The target is a DUF1844 domain-containing protein from Sphingomonadales. Its site is mostly helical, with aromatic and aliphatic side chains flanked by charged ones, and a 93-residue minibinder meets it with its second and third helices.

Target sequence: MANRSDEAATVTDDDAAFAEGAITLWANLLTLIGTHLRETGTPRQEVLDMLTMLHETNEETIRSPRARAVASRHLMSVYRALGEA

Starting binder: SRERLARIEAAVAARDPDAETMAVDMAIEMMRRSLELAKQIRRAESSGASEAEIRRLRSQNKEVYAILAELQDLIIEARRQKEEREEEEEESH

Predicted structure:
Amino acid sequence: MANRSDEAATVTDDDAAFAEGAITLWANLLTLIGTHLRETGTPRQEVLDMLTMLHETNEETIRSPRARAVASRHLMSVYRALGEA
Amino acid sequence: SRERLARIEAAVAARDPDAETMAVDMAIEMMRRSLELAKQIRRAESSGASEAEIRRLRSQNKEVYAILAELQDLIIEARRQKEEREEEEEESH
């Protein structure tokens, strides 16, 4: 069972795949929404709040530490893209 | 939700200048719904809810993500239309 730690990542493959797909879609949407709100003069705090809520939800609902780390890394990238302020 | 999405699809097809705003507003609401569903799924799993109930919630969330993917495409196209209109307005002099 020495390979079980590697297979533990495999046991959570559905969770990891879902988290990556969801985070990617969320990152794209948050960027598009943020751009639109900036162009229309609407405060972008709503988008940042949603990013925070997404992070908190991922921490609560994603069981695999590896999947959580992947999700967190992608969210940090979106935060940097939106958070120059 | 599908009815609202269809109206936005129609607005994009009609090149409605409000289409981007309509799609963005719906995307925000659907993203919030997905967060609520994720929490409901986790609570259902923790409380020992039936497999059928958990599958029902996951199916609802997958539908939300399908709608969000379509909204992403609609926002991209609506933005392209806006840029095209701005170019046409410059040429109308």

All structures and binding effects here are computed predictions, not measurements. Each step modifies the working design, meaning the best binder so far, and its swaps carry forward only where I say so.

The first step is E20L with Y65W. Binder E20 hydrogen-bonds to target H36, while Y65 lies against target F18, A22, L25 and W26 and hydrogen-bonds to that tryptophan. The pair is predicted to render the binder far less potent at binding. No reliable complex emerges, so a lost hydrogen bond and an oversized ring are only suspects.

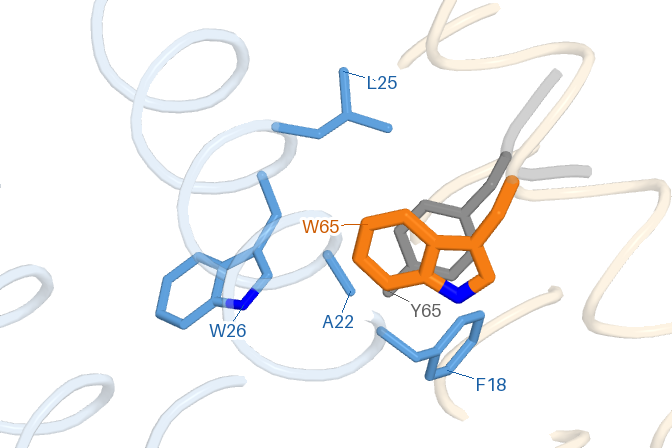
Y65W near target F18, A22, L25 and W26, with the old side chain gray, the new one orange and target residues blue. Each close-up shows one of several predicted models, with close polar atoms joined by dashes; the text follows the consensus of the predictions, so the two can differ.

M31R and L35F change two helix 2 residues: M31 touches target W26, L29, L30 and M50, and L35 touches target W26, M53, L54 and T57. In the model, they seem strongly unfavorable to binding. The binder's placement is uncertain, but burying arginine in such an oily patch is probably costly.

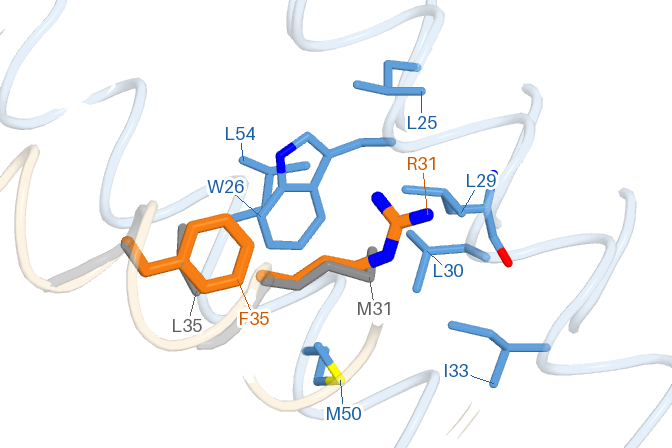
M31R and L35F overlaid on the earlier pose, around target W26, L29, M50 and L54.

Next come A27Y, Y65L and A69R. Besides the tyrosine, they replace alanines that graze target L29 and I33 (A27) and target L25 (A69). Predicted association is heavily disfavored relative to the working design, with no convincing pose. The alanine positions may lack room for large side chains.

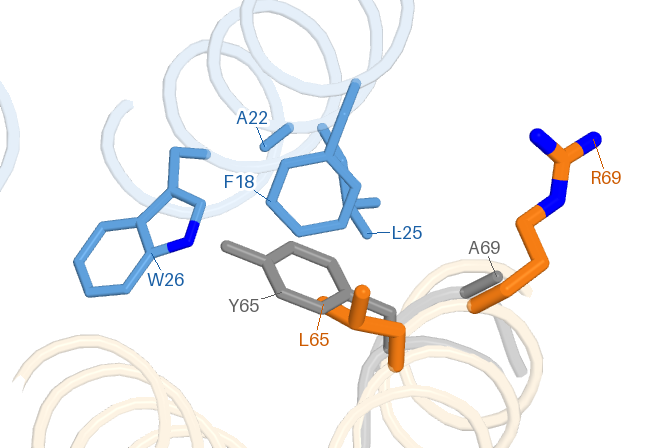
Y65L and A69R overlaid on the earlier pose, beside target F18, A22, L25 and W26.

I28L and R42D follow. I28 rests on target I33 and M50, and R42 on target T61 and the similarly charged R63. Together they appear to have essentially no effect on computed binding. L28 keeps the same partners and D42 keeps only T61, so removing the like-charge pairing brings no net gain here.

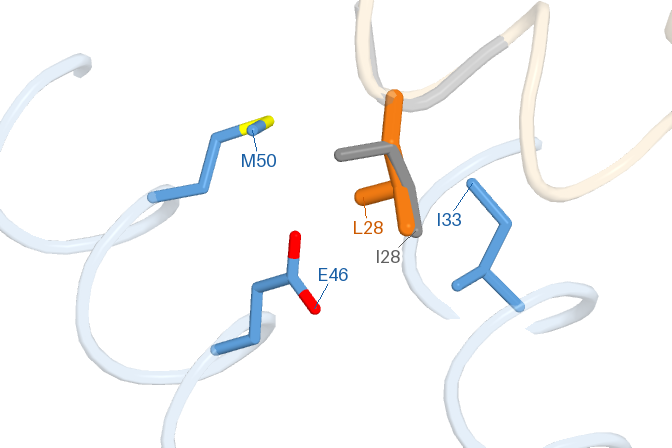
I28L with target I33, E46 and M50.

R42N, Y65V and L68A shrink that arginine, the tyrosine by target W26, and a leucine touching target L29. They render the binder more potent in the prediction, and all three enter the working design. N42 keeps target T61, V65 keeps target F18 and A22, and A68 meets target W26. Binder S34 also reaches W26, and A27 settles against target L29 and I33, although some contacts go, including binder Q72's hydrogen bond to target N28. Smaller side chains plausibly let the helices reseat around W26, but no single swap can take the credit.

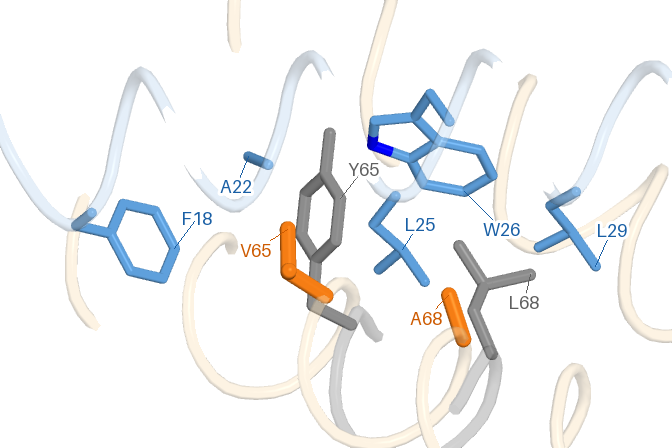
Y65V and L68A among target F18, A22, L25, W26 and L29.

A38I, A68L and K82R alter residues contacting target T61, W26 and E39, respectively, the third through a salt bridge. Placed in the working design, they seem very unfavorable to modelled binding. There is no trustworthy structure to inspect, though enlarging both alanines could undo the close fit.

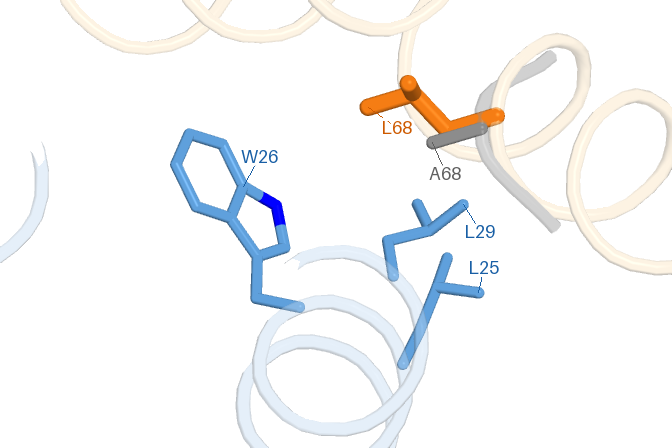
A68L beside target L25, W26 and L29.

E20F, A27E and M31I replace the glutamate bonded to target H36, the alanine on target L29 and I33, and the methionine on target W26, L30 and M50. For this binder, computed association is strongly disfavored. Its pose is unresolved, and a carboxylate facing hydrophobic side chains is one likely liability.

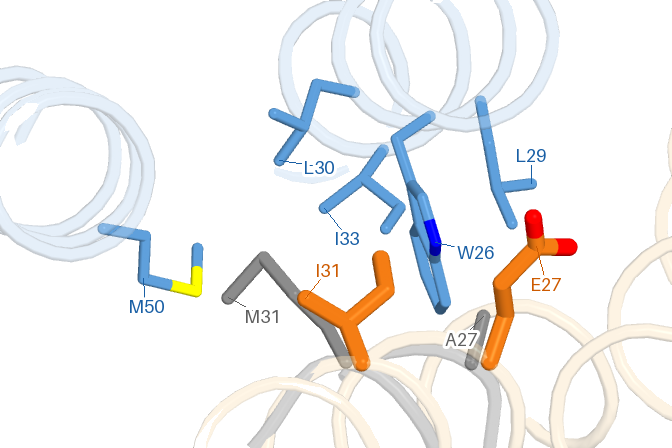
M31I and A27E overlaid on the earlier pose, near target W26, L29, L30, I33 and M50.

T21Q, R58E and R79S involve polar positions: T21 hydrogen-bonds to target H36, R58 brushes target D15, and R79 forms a salt bridge with target E39. The set appears to impair predicted binding severely. No clear binding mode results, perhaps because two positive charges disappear beside target acids.

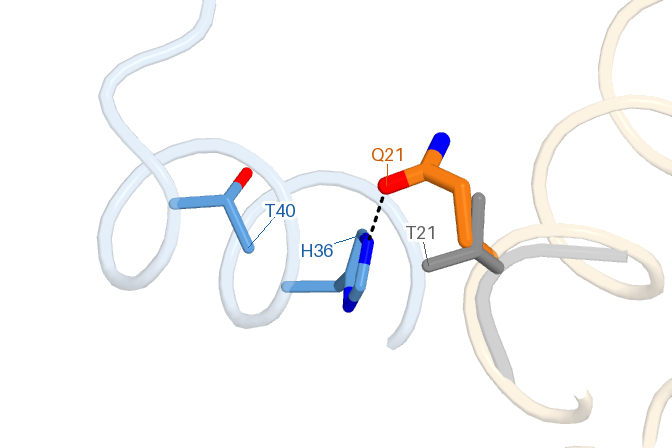
T21Q with target H36 and T40.

A69L and I76W enlarge helix 3 residues that sit on target L25 and L32, respectively. They are expected to make the binder much less potent. Both new residues keep those partners, but binder Q72 loses target L25. The added bulk may prop the helix away, though the contacts hardly explain so large a drop.

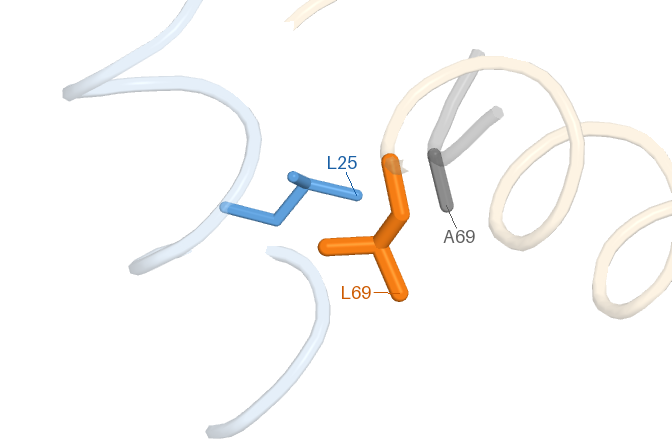
A69L against target L25.

I76W is then paired with A68Y, changing the residues on target L32 and W26. This seems highly unfavorable to computed binding, and the binder finds no dependable pose. Crowding by two large rings is plausible, but I76W has not been tested alone.

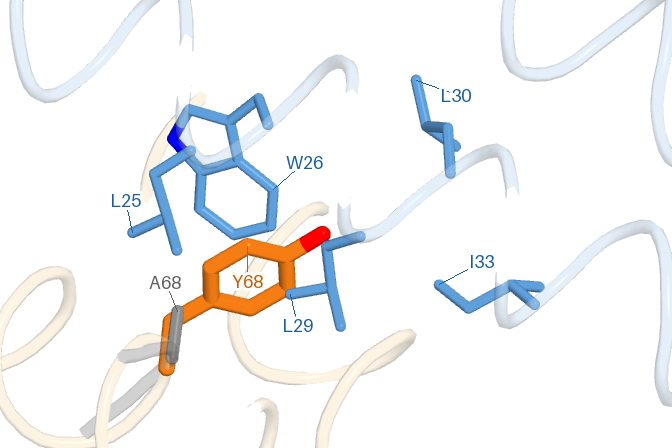
A68Y overlaid on the earlier pose, among target L25, W26, L29, L30 and I33.

A68L and Q72K replace the alanine on target W26 and the glutamine on target L25. Association is predicted to fall far behind that of the working design. Both new side chains add target L29, yet binder A27 loses it, while binder M31 and N42 lose target M50 and T61. Extra contact on helix 3 may come at the expense of seating helix 2.

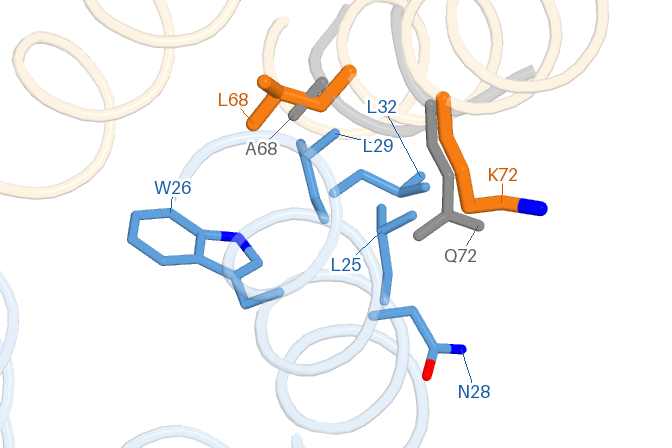
Q72K and A68L near target L25, W26, N28, L29 and L32.

M31L and K62R are conservative swaps of the methionine on target W26, L30 and M50 and a lysine on target F18. They appear to improve modelled binding, and both are kept. L31 trades target L30 for L54, R62 holds F18 and adds a salt bridge to target D15, and binder I28 gains target L37. The new charge pair, leucine's fit, or both could be responsible.

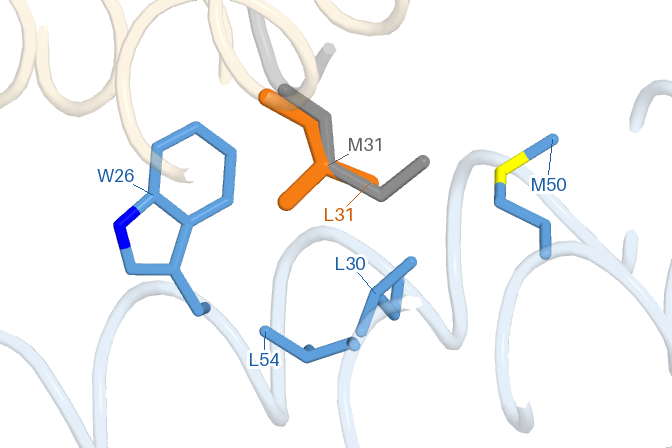
M31L with target W26, L30, M50 and L54.

V24A and L35A trim a valine touching target I33 and H36 and a leucine touching target M53, L54 and T57. The calculation makes this binder far less potent. A24 retains only H36, and A35 scarcely reaches L54 and T57. Shrinking these residues probably leaves gaps where there was useful packing.

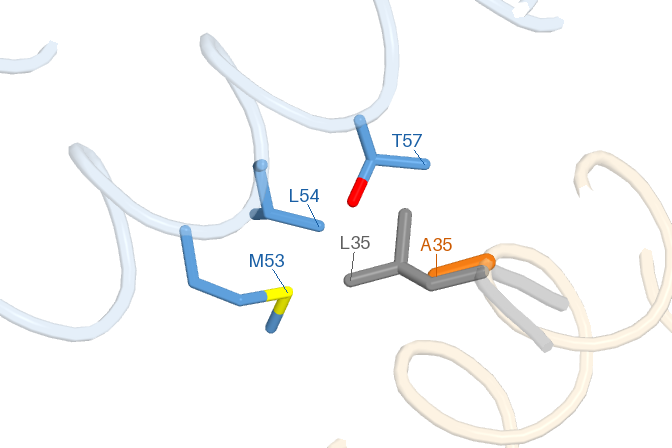
L35A facing target M53, L54 and T57.

A38Q, N42Q and V65Y come next. A38 and N42 both touch target T61, N42 now also hydrogen-bonds to target R63, and V65 lies on target F18 and A22. The trio seems very unfavorable to predicted binding. Q38 shifts to target T57, Q42 loses the hydrogen bond, and Y65 gains no partners, suggesting added bulk without a better fit.

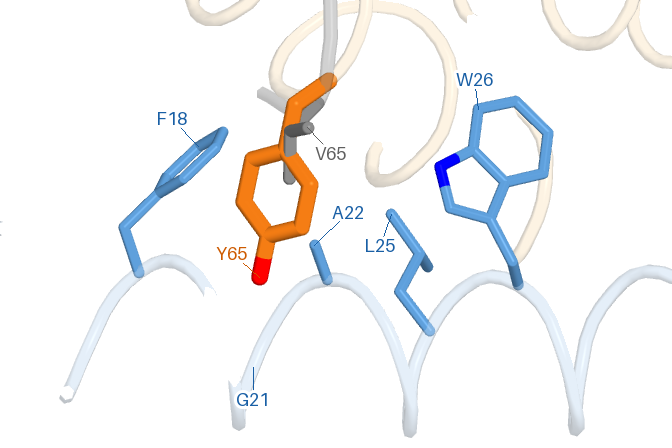
V65Y beside target F18, G21, A22, L25 and W26.

S34Q and R79L change the serine on target W26 and the arginine paired with target E39. Modelled association is disfavored relative to the working design. Q34 gains a hydrogen bond to W26, but L79 only skims target L32, and binder T21 loses its bond to target H36. The lost salt bridge and hydrogen bond probably outweigh the gain.

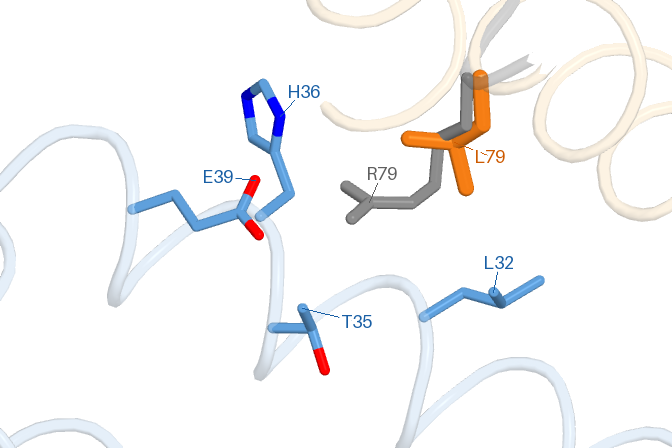
R79L near target L32, T35, H36 and E39.

E20Y and L31I replace the glutamate bonded to target H36 and the leucine on target W26, M50 and L54. They appear to impair computed binding greatly, leaving no credible pose. Isoleucine's branching near the backbone may fit poorly, or E20 may matter despite its proximity to target E39. These paired swaps cannot separate the two.

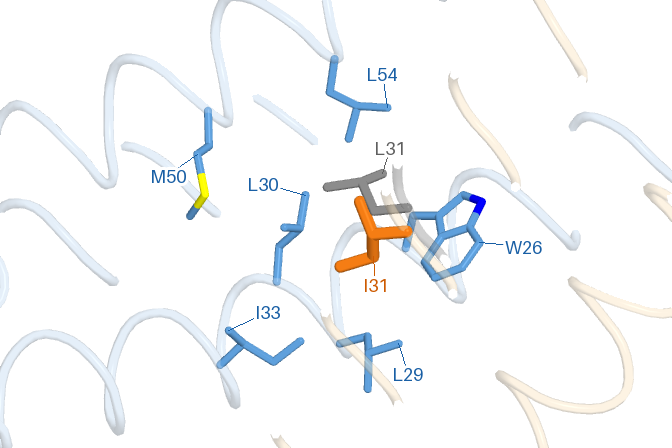
L31I among target W26, L29, L30, I33, M50 and L54.

S34H and L35Q revisit the serine on target W26 and the leucine on target M53, L54 and T57. They are predicted to render the binder more potent, and both join the working design. H34 lies against W26, which binder V64 now reaches too. Q35 stays on L54 and T57 and hydrogen-bonds to the backbone of M53. Glutamine seems long enough to preserve packing while finding a partner for its amide.

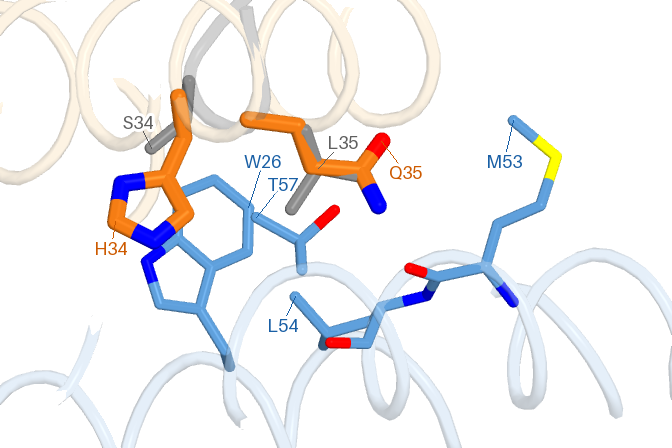
L35Q and S34H with target W26, M53, L54 and T57.

Q35F and R58P replace that backbone-bonded glutamine and an arginine that now forms a salt bridge with target D15. In the model they seem strongly unfavorable to binding. F35 touches only target T57, P58 makes no lasting contact, and binder T21 and I28 lose interactions as well. The ring may be too bulky, and proline may distort helix 3 besides removing the charge.

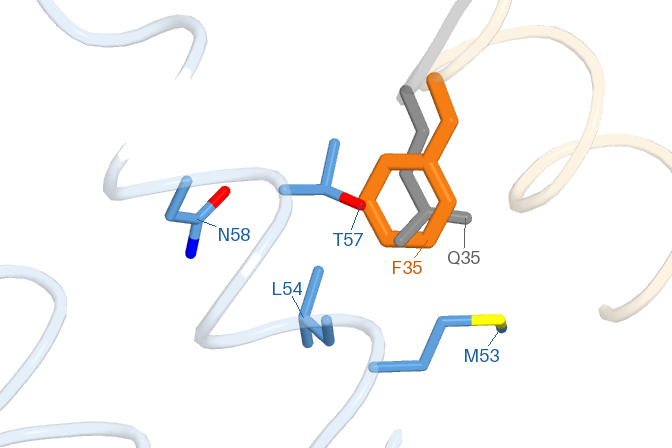
Q35F near target M53, L54, T57 and N58.

The best design overall carries M31L, S34H, L35Q, R42N, K62R, Y65V and L68A. It is predicted to bind far better than the starting binder, with a confidently modelled interface.

Final binder: SRERLARIEAAVAARDPDAETMAVDMAIEMLRRHQELAKQINRAESSGASEAEIRRLRSQNREVVAIAAELQDLIIEARRQKEEREEEEEESH

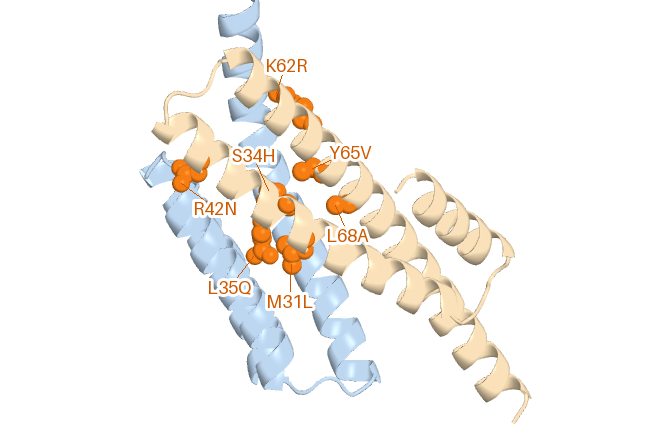
The final complex, with the target pale blue, the binder pale orange and side chains that differ from the start as orange spheres.

For this target, the predictions favor a close, largely hydrophobic fit around its W26, supplied by binder L31, H34, V64 and A68. They favor small side chains at binder positions 27, 38, 65, 68 and 69, and medium aliphatic ones at 24, 28, 31 and 76. Binder position 35 suits leucine or, alongside H34, a glutamine that both packs and hydrogen-bonds.

Around that core, the favored design pairs binder R58 and R62 with target D15, binder R79 and K82 with target E39, binder E20 and T21 with target H36, and binder N42 and E45 with target R63. The predictions argue against charges in the hydrophobic patch, added bulk along helix 3, cutting binder positions 24 and 35 down to alanine, and stripping away those polar partners. Because every step combines swaps, these position-by-position preferences remain inferences.